Editing a minibinder against an esterase

The target is an esterase, with this sequence: MFKISKYLLIVLLFSGINNLFAQITGSTQMKSWTVDGITRKALVYIPNLATTQDAPIIFLFHGHGGNMETMLQTHDFRTLWPEAILVVPQGLNTPGGLVDRQGRFSGWQQNQGDMQDRDIHFFDQILDSLKSNFHVDTNRVFVTGHSNGGSFAYLLWAMRGNKIAAVASSAGLSFQIKIPLSPKPVMQIMGTKDPLVKPAWQKMEINLLKKLNSCSDNAEMLNKNVFLYPSKTNTPVEVYIHDKGHIYPQESLQSVVDFFKSCN

The starting minibinder is: SIAELLKKDNVTAKEFLEAFKELKDDLKDVKSPSEVTDEQYDAFDDFMTLSAKNSDIVLNNPELFDVFMEVMDLAQILI

In silico complex, binder last:
């Protein structure tokens, strides 16, 4: 009979711990799709558990002039919700009304029919691909983004709301969208010093969302940054308020995850 | 004017409708984002600020709510 030394037992314990961490993590790859004849790209994180268990999905849309690599690094939901599939799509050159009227930089369509709905079709193809290849919880598809990407999250709510459980938008606006929204859980992330998407505009966005969702007038303060407006139809509005400008703060991401987890 | 109304603590429904008409007239000829002047952007921002300060009357009066939503259709070019 061999006696296992205390050092061999310690090595076996560390090996077992490392194997457990490998089981609860995943892999991130760049994936491509042909969308309306054009190659589109996204970074896709697949948790290991999504090969055997239904996983939620987070779609994360960068702002105007952004890219998928930077957005993944600055807004890394994998560290906060490693059980969720994370999709970070790459936008194409798109005119922006406030800052890039010539369309020299990346972005997302602003309304139904713009650019023949190329970006809506991209979302559809990504979602269909994930449903075909992995265990996806179709009741827990979440969308978030910043600025133009936050407004695109609202457009997805308008055009694909039956496929989306909740939306979190940083400095996005919905009130310019031609298609009416139906009630849905939503979080607005707002900077009180935003010089581009002015705080007054975002306050009216919040008030319109509260009306849409039949929310109470009074907020429950969940913490110093997060205000919850309960809804009698179980479609609350949450507001994350920060004292910075036109940014999606990294410190807000845990509140976004907590919000998404509270939906369903 | 919208700027004068911003100085008041409260505005009436009539005053809000007049602010809407002023903004609508300021924006009626804008056909693309490149045509928007800084003054038109500021007028839109002032109107949104007025609406936020008076959201109770805007959101709870159907006529004012319809008018506010009509301004949002015009604002598609600004945003």

All structures and binding effects here come from computation, not from measurement.

1. Problem: What does M69K do to the starting binder? Solution: It is predicted to be beneficial and becomes the parent sequence. M69, on binder helix 4, only grazes target F175 and L208, and the lysine makes no lasting contact. Elsewhere, binder N60 gains a hydrogen bond to target K211, so the benefit may be indirect.

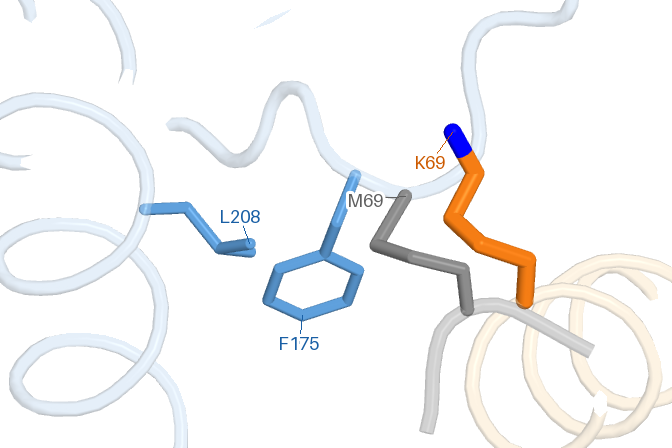
M69K beside target F175 and L208, with the old side chain in gray, the new one in orange and target residues in blue. Throughout, dashed lines are the polar contacts of just the one model drawn; the description keeps to bonds found in a majority of the models.

2. Problem: How does a mutant with F68Y, I77V and I79V fare? Solution: The prediction is deleterious, so the parent sequence stays. Binder position 68 still meets target M204, but V77 loses a faint touch on target G97, and the terminal V79 trades target Q176 and W201 for F175. Binder A52 also leaves M204. Shorter side chains may fill this surface less well.

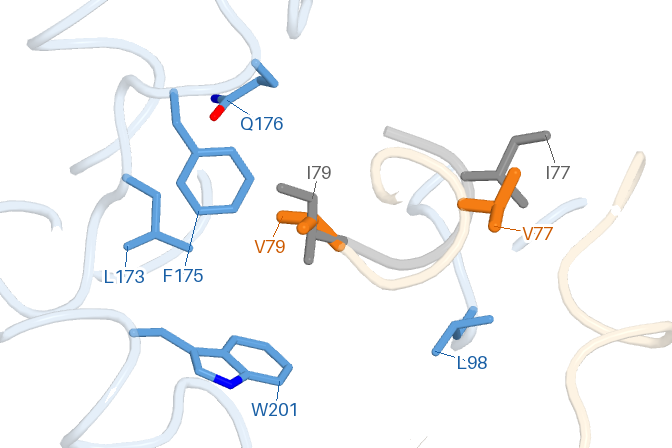
I79V and I77V with target L98, L173, F175, Q176 and W201.

3. Problem: What happens with A52Y, F65Y and F68L? Solution: Together they are predicted to be deleterious and are dropped. On binder helix 3, Y52 reaches target K203 as well as M204. On helix 4, Y65 keeps target L208, while L68 moves from M204 to L208. Losing a ring or adding a hydroxyl beside these nonpolar residues could be the cost.

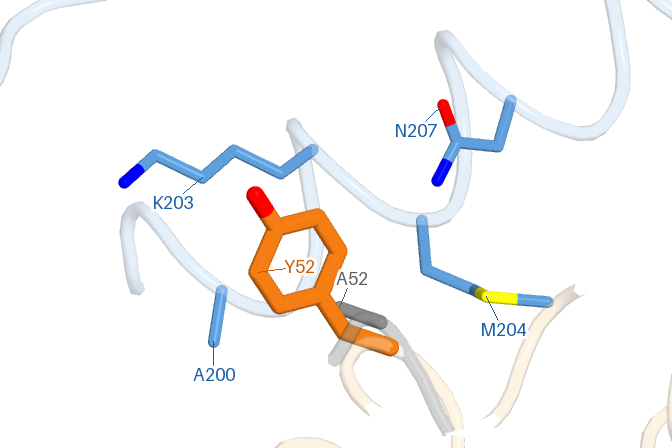
A52Y with target A200, K203, M204 and N207.

4. Problem: What about D45E with M48F? Solution: This pair is predicted to be strongly deleterious, and no reliable binding arrangement emerges. In the parent sequence, D45 forms a salt bridge with target K198 and a hydrogen bond to W201, while M48 nestles against target F175, W201 and M204. A longer acid could misalign the polar bonds, and a rigid ring may not fit where flexible methionine does.

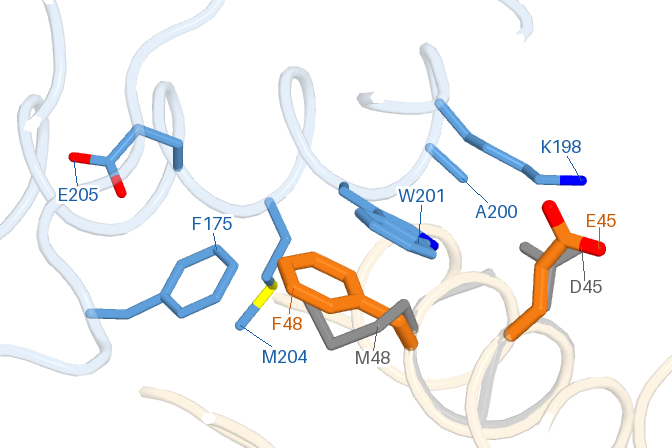
M48F and D45E laid onto the earlier design's pose, with target F175, K198, A200, W201, M204 and E205.

5. Problem: How does A52Y do alongside D9E? Solution: The mutant is predicted to be beneficial, and both edits enter the parent sequence. Binder loop position 9 has no stable target contact with either acid. Tyrosine at 52 again extends alanine's contact with target M204 to K203, plausibly because a ring can lie along lysine's hydrocarbon stem. It is the likelier contributor, though never tested alone.

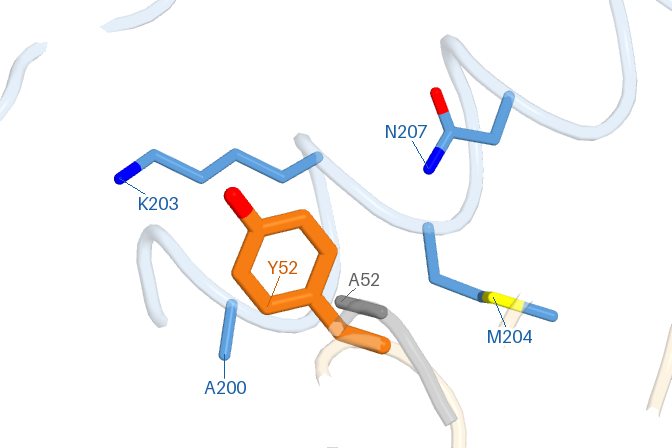
A52Y among target A200, K203, M204 and N207.

6. Problem: What follows from Y52F and I77V? Solution: A deleterious effect is predicted, and neither is kept. Binder F52 still lies against target K203 and M204, and V77 brushes target G97 as isoleucine does. The contacts leave the loss unexplained.

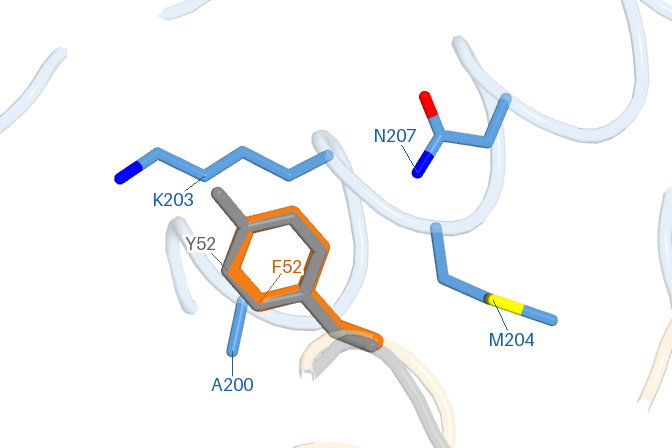
Y52F with target A200, K203, M204 and N207.

7. Problem: How does the binder respond to Y41R, F44H and I79A? Solution: The set is predicted to be strongly deleterious and is discarded. Binder R41 loses target K198 and W201, H44 only skims W201, and A79 exchanges target L173, Q176 and W201 for L98. The binder shifts, and its D45 loses the hydrogen bond to W201. All three old side chains touch that tryptophan, suggesting that its nonpolar cover helps hold the binder in place.

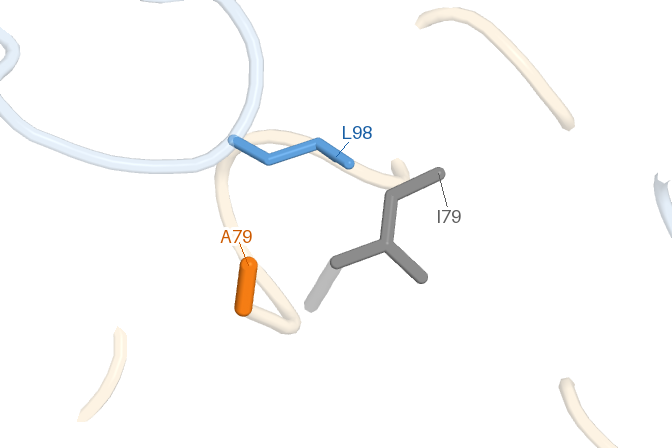
I79A near target L98, with the old binder laid onto the new pose.

8. Problem: What is the effect of D45E, F68V and I79Q? Solution: They are predicted to be strongly deleterious, leaving no dependable model of the complex. The edits disturb three binder anchors: D45 bonding to target W201, F68 against M204, and I79 against L173, Q176 and W201. Both mutants carrying D45E have this result, which casts suspicion on it without isolating it.

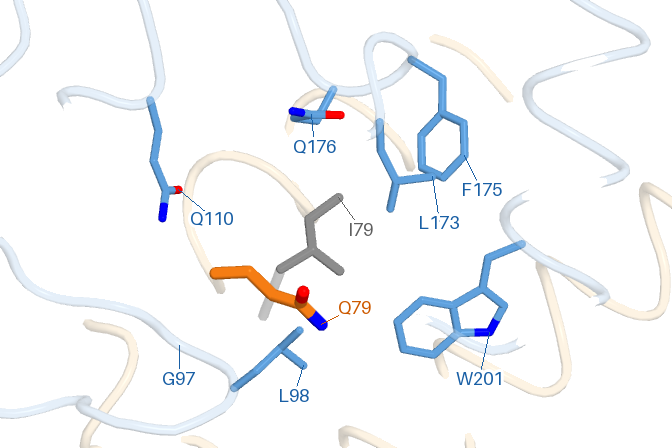
I79Q laid onto the earlier design's pose, with target G97, L98, Q110, L173, F175, Q176 and W201.

9. Problem: Where do F44G and Y52W lead? Solution: The predicted effect is strongly deleterious, so the parent sequence stands. Binder W52 keeps target K203 and M204, but G44 loses target W201. Binder Y41 also leaves W201, although M72 now reaches it. Glycine seems the likelier cause, since it removes an aromatic contact and tends to loosen helices.

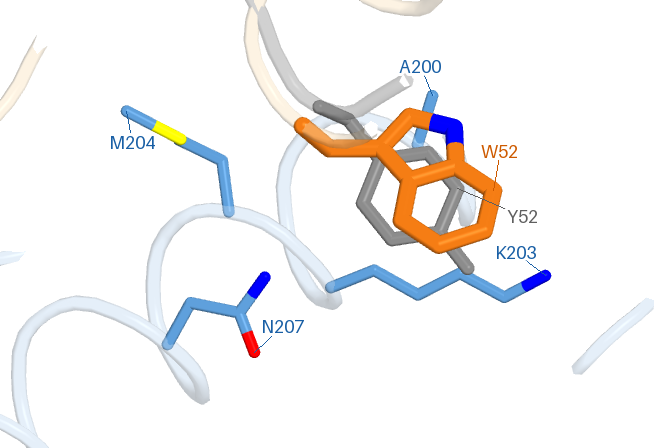
Y52W with target A200, K203, M204 and N207.

10. Problem: What do Y41H, F68L, Q76R and L78F do together? Solution: This mutant is predicted to be strongly deleterious and is set aside. Binder H41 loses target W201 and only grazes K198, L68 loosens against M204, and R76 gives up Q176 for a faint touch on Q110. Binder F78 merely brushes target G97 and L98. Several contacts thin at once, so no single edit can be blamed.

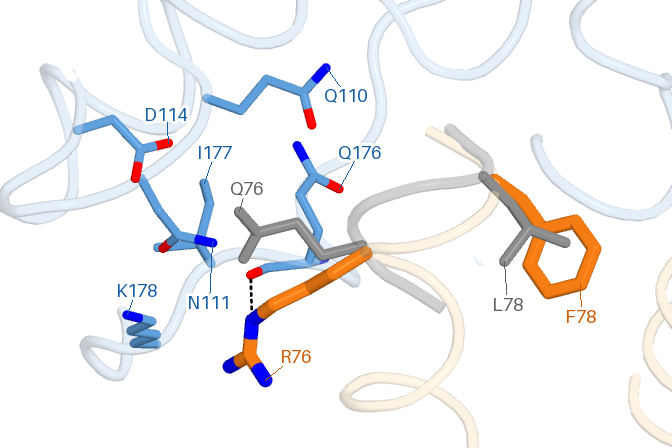
Q76R and L78F with target Q110, N111, D114, Q176, I177 and K178.

11. Problem: How do E35D, V36A and D73Y fare? Solution: They are predicted to be beneficial, and all three join the parent sequence. In the binder's loop, D35 stays off the target, while the backbone of A36 gains a hydrogen bond to target R101. On helix 4, Y73 rests against target K178, which the aspartate hardly reaches. Binder D45 also replaces Y41 in lying against target K198. Any of these changes could contribute.

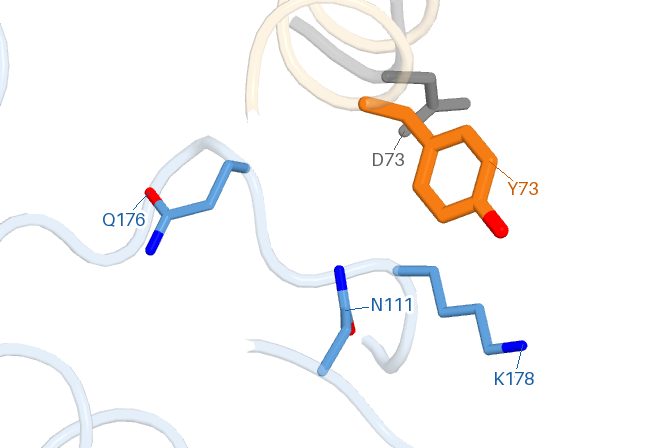
D73Y with target N111, Q176 and K178.

12. Problem: What do Y41H and Q76R do as a pair? Solution: The prediction is neutral, and the parent sequence is unchanged. Y41 now only grazes target R101, whereas H41 rests against it and hydrogen-bonds to both R101 and the G97 backbone. Binder R76 keeps target Q176 but loses glutamine's hydrogen bonds to Q110 and N111. With smaller changes elsewhere, gains and losses seem to cancel.

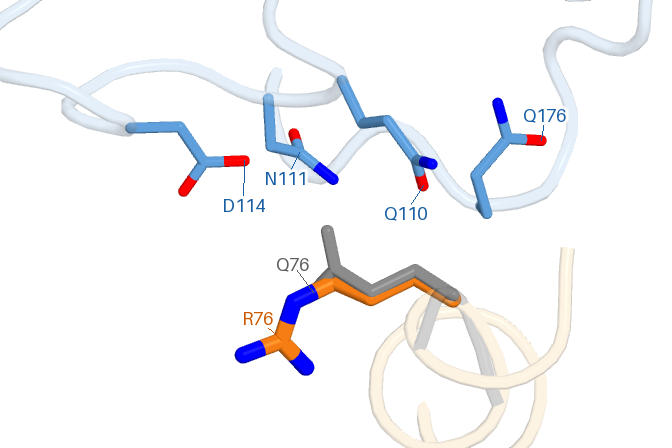
Q76R with target Q110, N111, D114 and Q176.

13. Problem: What comes of Y41L, D45N, L59Q and L78M? Solution: The combination is predicted to be strongly deleterious and is not kept. Binder N45 still hydrogen-bonds to target W201 but, being uncharged, loses the K198 salt bridge. Binder Q59 retains target L208 and K211 but loses M204 and N207. L41 and M78 shed only faint contacts, so the lost charge and nonpolar coverage are the likelier causes.

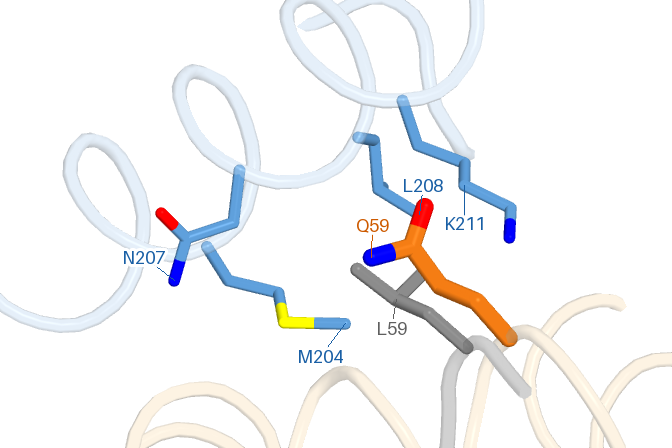
L59Q with target M204, N207, L208 and K211.

14. Problem: What about M48L, N60D, F68V and Q76E? Solution: These are predicted to be strongly deleterious, and the parent sequence stays. Binder V68 still touches target M204, but L48, S55 and L59 all lose it, probably a costly retreat. Binder D60 loses the hydrogen bond to target K211. Binder E76 gains a salt bridge to target K178 but sits near the like-charged D114.

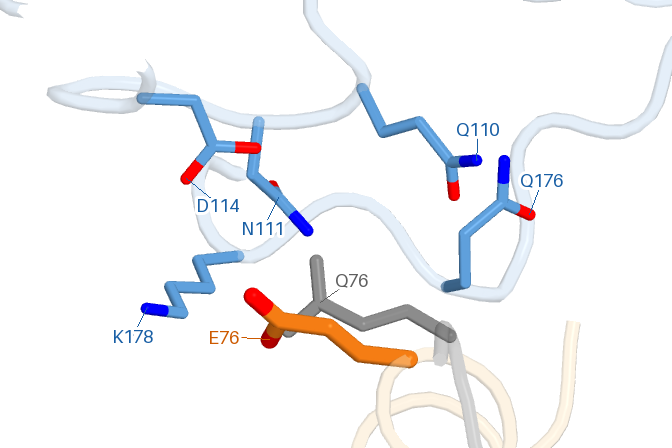
Q76E with target Q110, N111, D114, Q176 and K178.

15. Problem: What happens when S34M and F47M accompany Y41H and Q76R? Solution: The mutant is predicted to be beneficial and becomes the parent sequence. Binder M34 lies along target R101 and Q102, which serine only brushes. H41 again hydrogen-bonds to R101, and R76 keeps Q176 while losing Q110 and N111. Binder position 47 stays off the target, but F44 gains target F175. Since mutant 12 is neutral, the difference lies with one or both methionines.

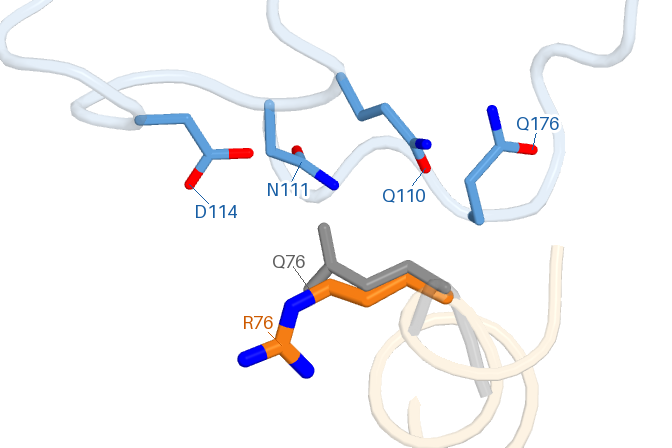
Q76R among target Q110, N111, D114 and Q176.

16. Problem: What does L74N do alone? Solution: It is predicted to be deleterious and is dropped. Neither side chain at this helix 4 position holds a target contact. Yet binder F44 loses target F175 and I79 loses L98 and W201, while binder F68 and K69 gain F175. Asparagine suits helices poorly and may disturb how this one sits.

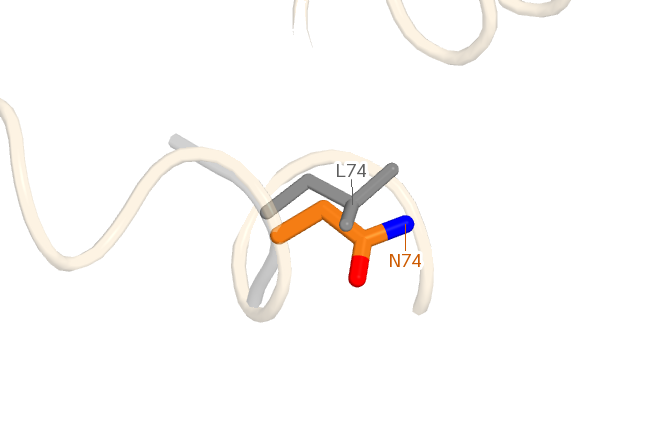
L74N, with no target residue close enough to be drawn.

The best design is mutant 15, predicted to bind far better than the start: SIAELLKKENVTAKEFLEAFKELKDDLKDVKSPMDATDEQHDAFDDMMTLSYKNSDIVLNNPELFDVFKEVMYLARILI

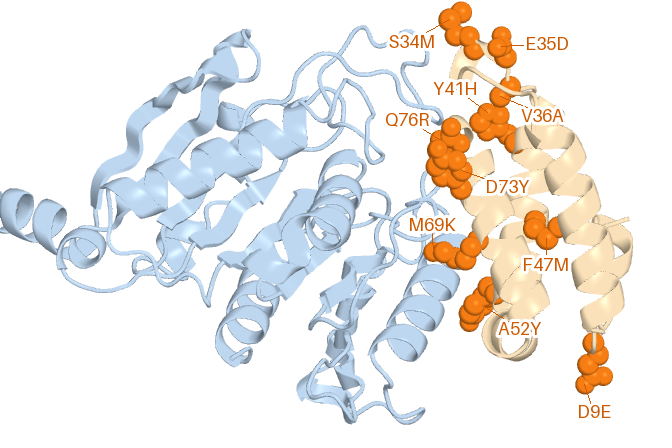
The final complex, with the target in pale blue, the binder in pale orange and side chains that differ from the start as orange spheres.

What does this target want? The predictions favor nonpolar cover over its F175, W201, M204 and L208. The binder supplies this through aromatic F44, F65 and F68, flexible M48 and M72, and branched L59 and I79. Beside them, a short acid, binder D45, pairs with target K198 and hydrogen-bonds to W201, while binder S55 hydrogen-bonds to target N207.

Around the edge, the favored designs lay broad or long side chains against the target's basic residues: binder Y52 on K203, Y73 on K178, and M34 and the hydrogen-bonding H41 on R101.

The predictions discourage lengthening or neutralizing binder D45, replacing M48 with leucine or phenylalanine, and putting smaller or more polar residues at binder positions 44, 59, 68 and 79. These edits all come in groups, so their individual costs are uncertain. Binder L74 is also worth keeping, even though it makes no lasting contact with the target.